The target is a DUF6817 domain-containing protein, and the sequence shown may be just one domain of it: MTALSPATDQAVTLLREFGAESITHPGGTLLTHLQRVQARLATWQARPALQLAGLCHAFYGTDGFPTPLLSLDRRGDLAAVIGAEAEAIVYLYASCDRKATYPALHQANAAFHDRFTGLSHVPELQSRHDFTELTAANELDLAIADSAVHDMWGPQLLALFTRVQKLLSADAWLACRTALAAPTSQPTNHDAGSNKSARKADQR

Its site combines loops with a helical surface carrying both hydrophobic and charged side chains. The binder is a 113-residue nanobody that starts as: DVQLQASGGGSVQAGGSLRLSCVASQNIFGVNAMGWYRQVPGSQRERVALIYNGRAKAAGSVEGRFTISRDNAKNSIYLQMNNLKPEDSAVYYCRANVGGDYWGQGTQVTVSS

Computed backbone of the complex, before any changes:
């Protein structure tokens, strides 16, 4: 029950109006993915604005999934539901040009490249923390929801989060290490087949 | 329910190229993980390439030779296979994760030495 946060209830209502329950997504629907991201941020003790940004992070699209639910000229409509602080985090997350931004993200004065405007800026430290924490929560949900994603990109994701470790909460960093530290041990037959069972020991 | 139709297989000599296509019966693209797998009789399916969340990557065994791509307007993914080797001979399957795994029926690739 989410009755302890009227903003969360209103945000879920808005997400349903834009079809988030009908959009397929690894692990279920877009809405269930967004709710898991919010819950993970809550587990990491994120403040309410960051939790709301997690729930709403798909509204403007992202570099990885650019189709928006809500056009950028309606940012005021989202801000009216979740507040200006949370909406600013949603915009920052959606605006990231990942190829241009990720390589230097760990550096304090590194430019953040905005894919909507084509311009760059240097975010305040809190914004860098919020962006990185939300990135971890979102990427872990996706890698956990699909073992193929974990296997193919786990090492690259762990390398990214290792580089930006100082921007993550301790809980987020622990979660990244736990979820991404090794590829899923997938013997060609698992325990049910004729293959070797020692693959987990061999792969660690 | 989602249906995936793989095509474009065939016979080529070693060093040749093929392009596989997989068309979906409905628009399932976006962050959904989609990819290509291959299977030789008597073995388990091997992941060949995956596209997910704006990222594309081929497995190490075919890195540099195979490229996965997506065309959302045509509800399709593709596998460009270059410099083919006899060990690439297999049935190739497309896969989509849309709240569960969906598989195409496969297309045979045969590479003669």
């Amino acid at each position: 029950m989410t009755a302890l946060s009227p903003a969360t209830d209103q945000a879920v209502t808005l997400l349903r109006e834009f079809g988030a329950e009908s959009i397929t997504h690894p692990g279920g629907t877009l809405l269930t993915h967004l709710q898991r991201v919010q819950a993970r941020l809550a587990t990491w003790q994120a403040r309410p604005a960051l939790q709301l940004a997690g729930l709403c992070h798909a509204f403007y699209g992202t570099d990885g999934f650019p189709t928006p639910l809500l056009s950028l000229d309606r940012r005021g409509d989202l801000a009216a539901v979740i507040g200006a602080e949370a909406e600013a985090i949603v915009y920052l997350y959606a605006s990231c040009d990942r190829k241009a931004t990720y390589p230097a993200l760990h550096q304090a004065n590194a430019a953040f490249h905005d894919r909507f405007t084509g311009l760059s800026h240097v975010p305040e430290l809190q914004s860098r923390h919020d962006f990185t924490e939300l990135t971890a929560a979102n990427e872990l949900d996706l890698a956990i929801a699909d073992s193929a994603v974990h296997d193919m990109w786990g090492p690259q994701l762990l390398a990214l989060f290792t580089r930006v470790q100082k921007l993550l909460s301790a809980d987020a960093w622990l979660a990244c290490r736990t979820a991404l530290a090794a590829p899923t041990s997938q013997p060609t037959n698992h325990d049910a087949g004729s293959n070797k069972s020692a693959r987990k020991a061999d792969q660690r | 329910d989602v249906q995936l139709q793989a095509s474009g297989g065939g016979s080529v000599q070693a060093g040749g190229s093929l392009r596989l296509s997989c068309v979906a019966s409905q628009n399932i693209f976006g962050v959904n993980a989609m990819g290509w797998y291959r299977q030789v009789p008597g073995s388990q399916r091997e992941r060949v390439a995956l596209i997910y969340n704006g990222r594309a990557k081929a497995a190490g065994s075919v890195e540099g030779r195979f490229t996965i791509s997506r065309d959302n307007a045509k509800n399709s993914i593709y596998l460009q296979m270059n410099n083919l080797k006899p060990e690439d001979s297999a049935v190739y399957y497309c896969r989509a994760n849309v709240g569960g795994d969906y598989w195409g029926q496969g297309t045979q690739v045969t590479v003669s030495s």

Every structure and outcome here is computed, with none measured at the bench. Residues are numbered sequentially along each chain, without an antibody scheme.

In the starting model, the binder's first binding loop, CDR1, meets target loop residues T24, H25 and F65. CDR2 lies against the target's helical A148, V149, M152 and W153, and CDR3 reaches target P26 and D146. Binder R47, R55 and R95 form salt bridges with target D151, E139 and D146, respectively. Each variant is built on the best design so far, the incumbent, and compared with it.

The first variant is K57P, in CDR2, and predicted affinity decreases. The lysine rests against target M152 and W153 and hydrogen-bonds to the M152 backbone, whereas proline keeps only the W153 contact. Binder L50 and Y52 gain contacts, but G54 loses its backbone bond to target G64. Proline probably lacks the reach this position needs, and K57 stays.

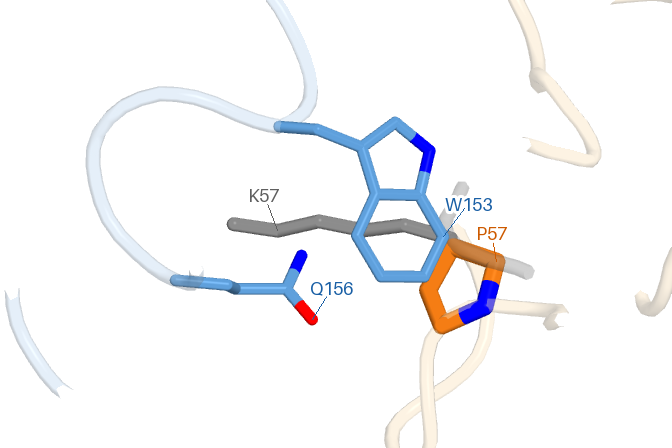
K57P near target W153 and Q156, with the old binder laid onto the new pose, the old side chain gray, the new one orange and target residues blue. Dashes in these pictures mark polar contacts in a single prediction; the text follows the consensus of the predictions, so the two can differ.

G54D, also in CDR2, leaves predicted affinity about the same. Glycine's backbone hydrogen bond to target G64 gives way to packing, and the aspartate forms a salt bridge with target R98 while sitting near the negative target D63. These gains and costs may cancel, and the swap is set aside.

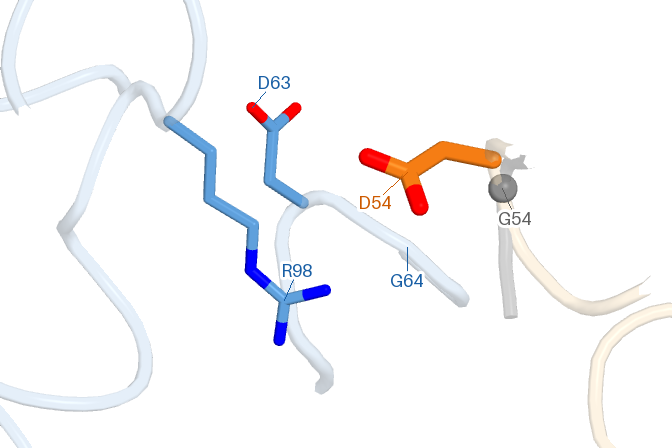
G54D beside target D63, G64 and R98.

With A33P+G100K, predicted affinity increases. In CDR1, the alanine only grazes target P26, D146 and V149, while proline packs against all three. Binder position 100, in CDR3, has no lasting target contact before or after. Better filling by the proline ring is the likelier explanation, though the pairing prevents assigning credit. Both swaps enter the incumbent.

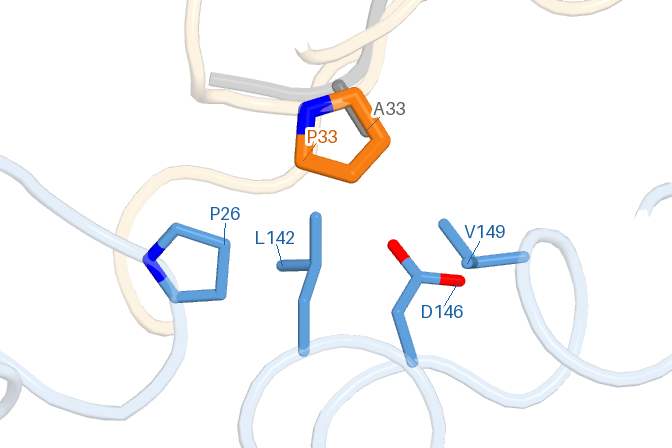
A33P with target P26, L142, D146 and V149.

D101E, in CDR3, makes no appreciable difference to predicted affinity. The aspartate lies near the like-charged target D146, and the glutamate makes no persistent contact. Any relief from repulsion may be offset as binder K57 loses a hydrogen bond to target Q156. D101 is retained.

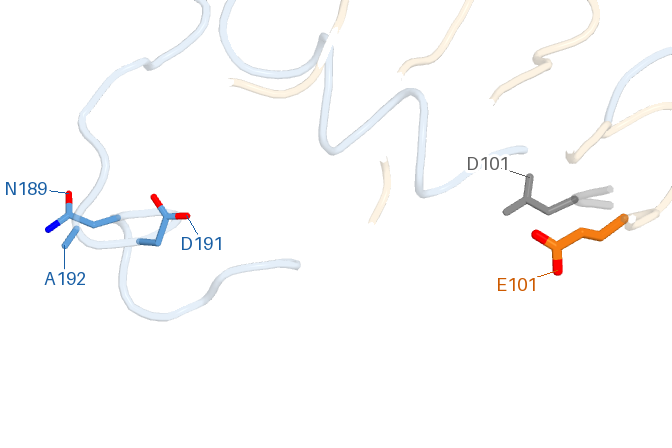
D101E with target N189, D191 and A192.

G54D returns, now on top of A33P+G100K, and predicted affinity increases. The aspartate again trades the backbone bond to target G64 for packing and sits near target D63. This time it forms no salt bridge, and binder N53 loses a hydrogen bond to target R98. The contacts do not explain the gain, but the swap is kept, a reminder that one change can fare differently in different backgrounds.

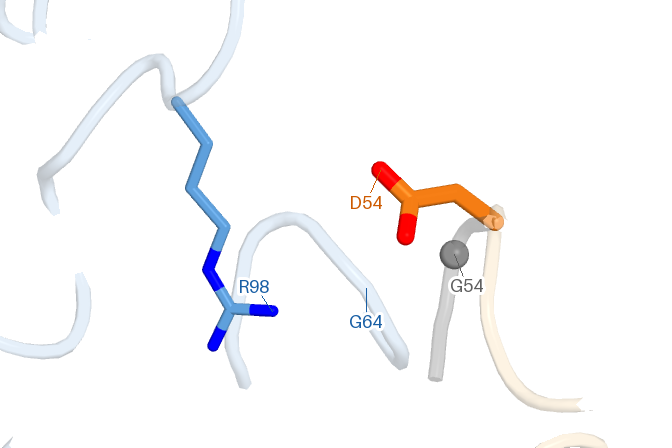
G54D with target G64 and R98.

Next comes Y52M+Y102R, for which predicted affinity increases. In CDR2, tyrosine touches target L142, V149 and W153, and methionine keeps the latter two. Binder position 102, in CDR3, stays out of steady contact, and binder D54 stops packing against target G64. Flexible methionine may fit this hydrophobic surface more comfortably, but no new contact accounts for the gain and neither swap is tested alone. The pair is carried forward.

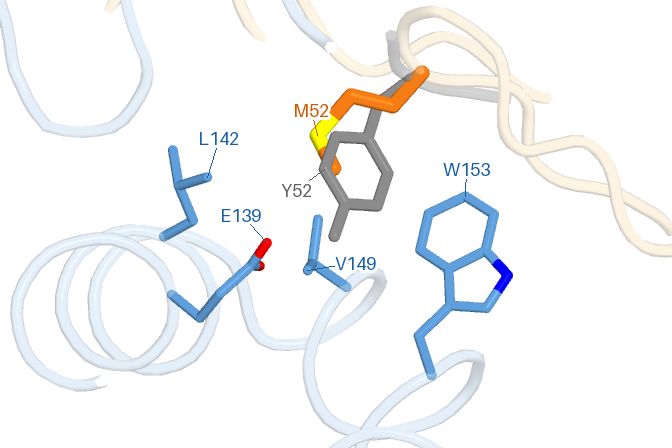
Y52M with target E139, L142, V149 and W153.

Under L50R+R55I, both in CDR2, predicted affinity decreases sharply. The variant cannot be placed reliably on the target, so only the old contacts offer clues. L50 sits among target A148, V149, M152 and W153, while R55 pairs with target E139 and leans on W153. Putting a charge into a hydrophobic patch and removing a salt bridge could each be costly. The incumbent stands.

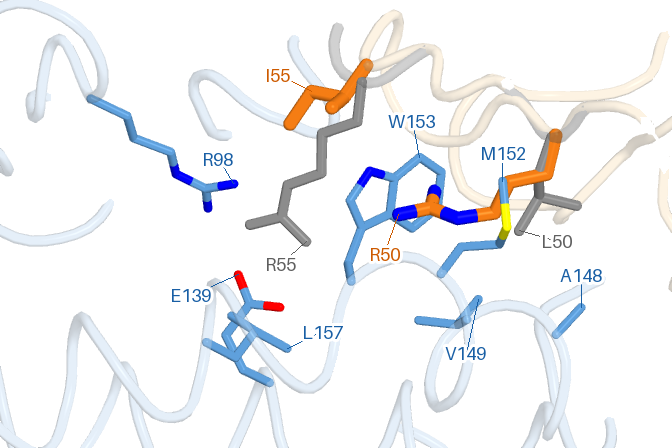
L50R+R55I laid onto the earlier design's pose, with target residues including E139, A148, V149, M152 and W153.

R55Y changes that CDR2 arginine alone, and predicted affinity decreases. Tyrosine preserves the packing against target W153 and removes a positive charge near target R98, yet it cannot form the salt bridge to target E139. That bridge appears to be worth more than the nearby repulsion costs, so R55 remains.

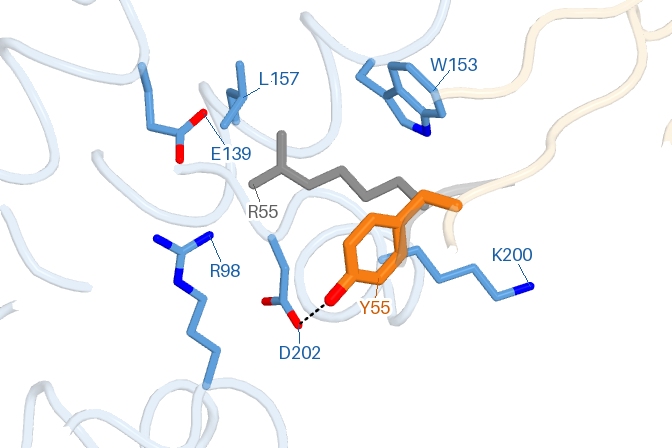
R55Y with target residues including R98, E139, W153 and L157.

F29T+G99D brings a large decrease in predicted affinity. In CDR1, the phenylalanine covers target I23, and in CDR3, the glycine makes a backbone-to-backbone hydrogen bond with target H25. Neither replacement holds a steady contact. The binder also shifts, pulling its V31 away from target H25 and F65 and breaking its N32 bond to the target T24 backbone. Either original residue may help anchor this side of the interface, and both are kept.

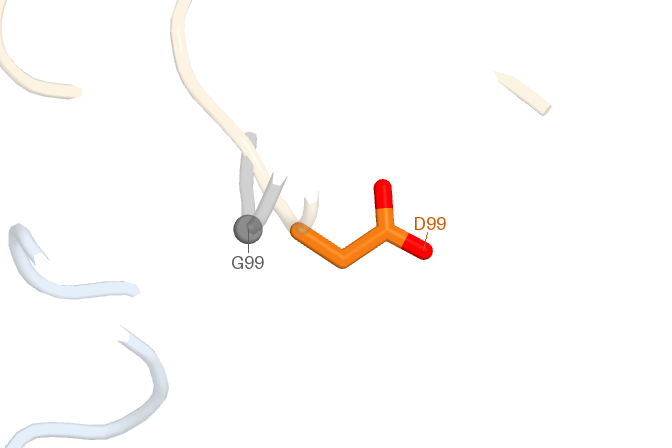
G99D, with the old binder laid onto the new pose and no target residue close enough to draw.

With A56P, in CDR2, predicted affinity decreases. Alanine merely brushes target W153, and proline has no stable contact. Other binder residues are affected too: K57 loses its bond to the target M152 backbone, and P33 no longer packs against target D146. Proline's constrained backbone may distort this stretch, and the swap is dropped.

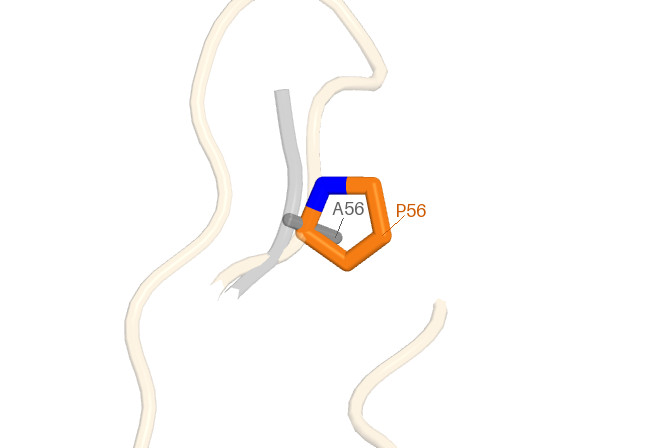
A56P, with the old binder laid onto the new pose and no target residue within drawing range.

For N32Q+R55S, predicted affinity decreases. In CDR1, glutamine reproduces asparagine's hydrogen bonds to target T24. Serine touches and hydrogen-bonds to target W153, but the salt bridge to target E139 is gone, as is the bond from binder K57 to target M152. Together with R55Y, this points toward position 55 without clearing N32Q. Neither is adopted.

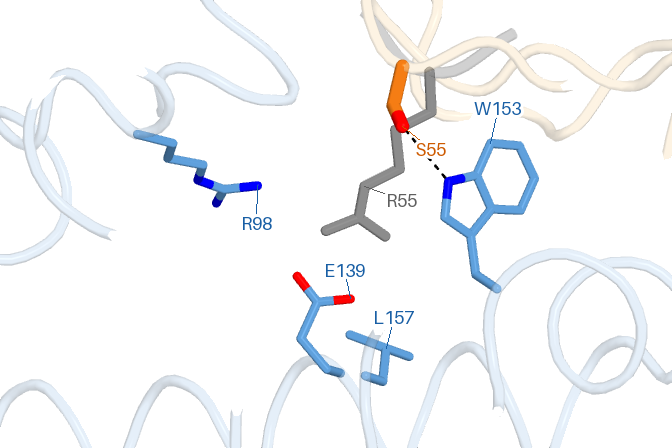
R55S with target R98, E139, W153 and L157.

N53I+N97I replaces asparagines in CDR2 and CDR3, and predicted affinity decreases. I53 spreads over target G64, F65 and P66 but gives up a hydrogen bond to the G64 backbone. N97 packs against target P26 and D146 and hydrogen-bonds to the latter, whereas I97 only skims target T24. Binder V31 and N32 gain packing while F29, P33 and L50 lose some. Extra hydrophobic surface seems a poor substitute for these polar contacts, and the incumbent holds.

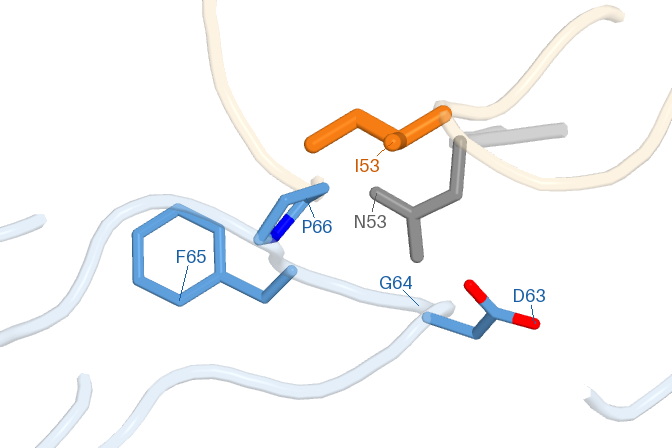
N53I with target D63, G64, F65 and P66.

After V31F, in CDR1, predicted affinity is essentially unchanged. Valine already contacts target H25 and F65, and phenylalanine adds target I23. There seems to be room for a ring but little reward for it, so V31 stays.

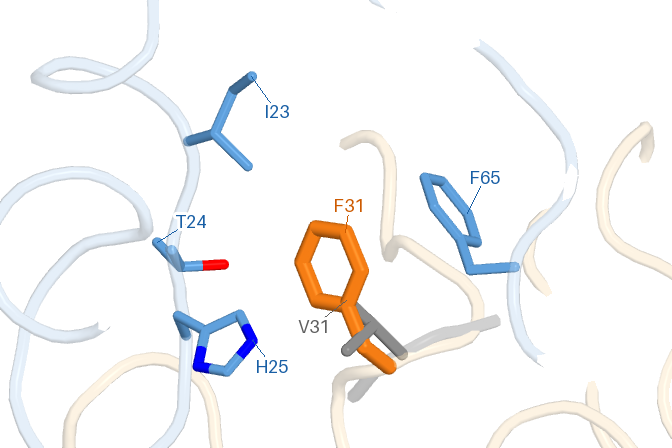
V31F with target I23, T24, H25 and F65.

The CDR2 pair R55F+A56S decreases predicted affinity. Like tyrosine, phenylalanine keeps the contact with target W153 and forfeits the salt bridge to target E139. Serine loses alanine's light touch on that tryptophan, and binder M52 slips off target V149. The missing salt bridge is again a plausible cause, though A56S may contribute. The pair is discarded.

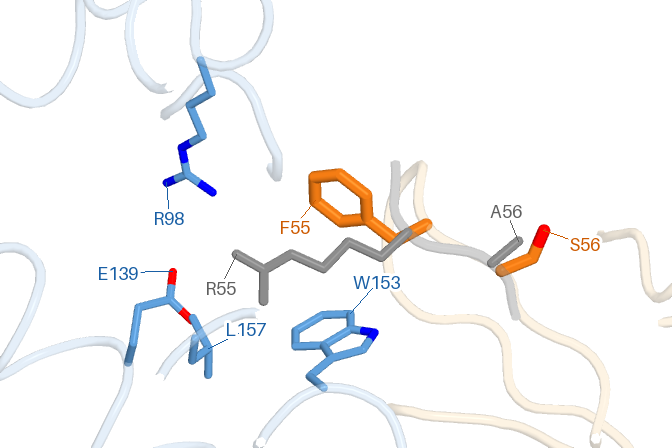
R55F+A56S with target R98, E139, W153 and L157.

With P33N+K57V, spanning CDR1 and CDR2, predicted affinity decreases steeply. Asparagine hydrogen-bonds to target D146 but abandons proline's packing against target P26 and V149. Valine still touches target M152 but loses the backbone bond and the contact with target W153. As the binder shifts, its framework R47 gains contacts while F29, N32 and L50 lose some. Both swaps may loosen the fit, and neither is kept.

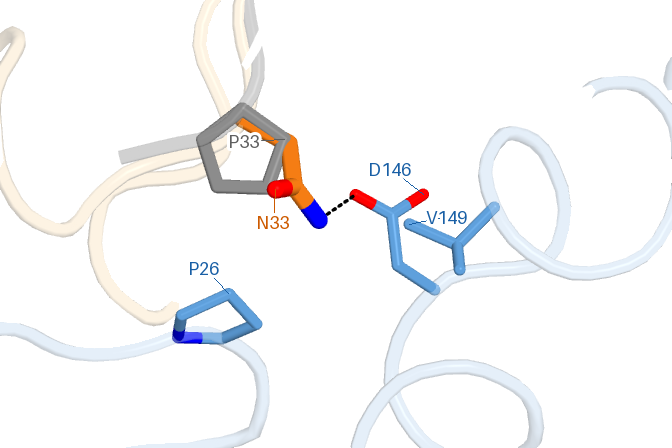
P33N with target P26, D146 and V149, the old binder laid onto the new pose.

The best design overall carries A33P+Y52M+G54D+G100K+Y102R. Its interface is modelled with confidence, and its predicted affinity is far above that of the start. Its sequence is: DVQLQASGGGSVQAGGSLRLSCVASQNIFGVNPMGWYRQVPGSQRERVALIMNDRAKAAGSVEGRFTISRDNAKNSIYLQMNNLKPEDSAVYYCRANVGKDRWGQGTQVTVSS

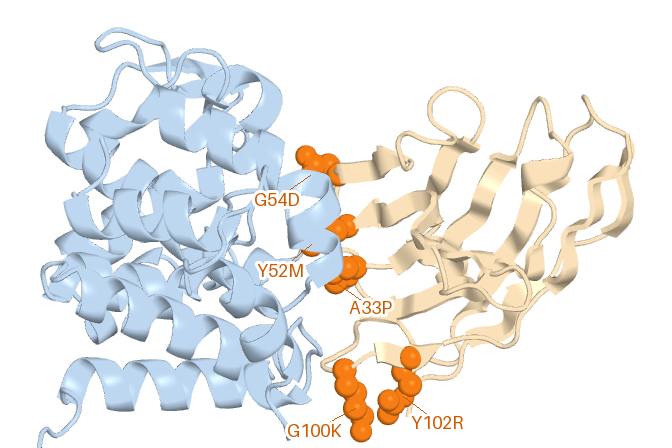
The whole final complex, with the target pale blue, the binder pale orange and side chains that differ from the start as orange spheres.

Against this target, the predictions favor a binder that covers the helical patch around V149, M152 and W153 with hydrophobic side chains, here binder L50 and M52, and borders it with long, positive ones. Binder R55, paired with target E139, and K57, reaching the target M152 backbone, have the clearest support, since every variant replacing either lowers predicted affinity. Binder R47 and R95 also form salt bridges but are never varied.

Along the target's loops, the predictions favor compact packing from binder P33, a hydrophobic contact from F29, hydrogen-bonding amides at 32, 53 and 97, and glycine at 99, although this evidence comes from paired swaps. Binder position 31 accepts valine or phenylalanine, while D54, K100 and R102 accompany gains that their contacts do not explain. The changes to avoid in the binder are proline at 56 or 57, an uncharged residue at 55 and, less certainly, a charge at 50 or hydrophobic bulk in place of the asparagines at 53 and 97.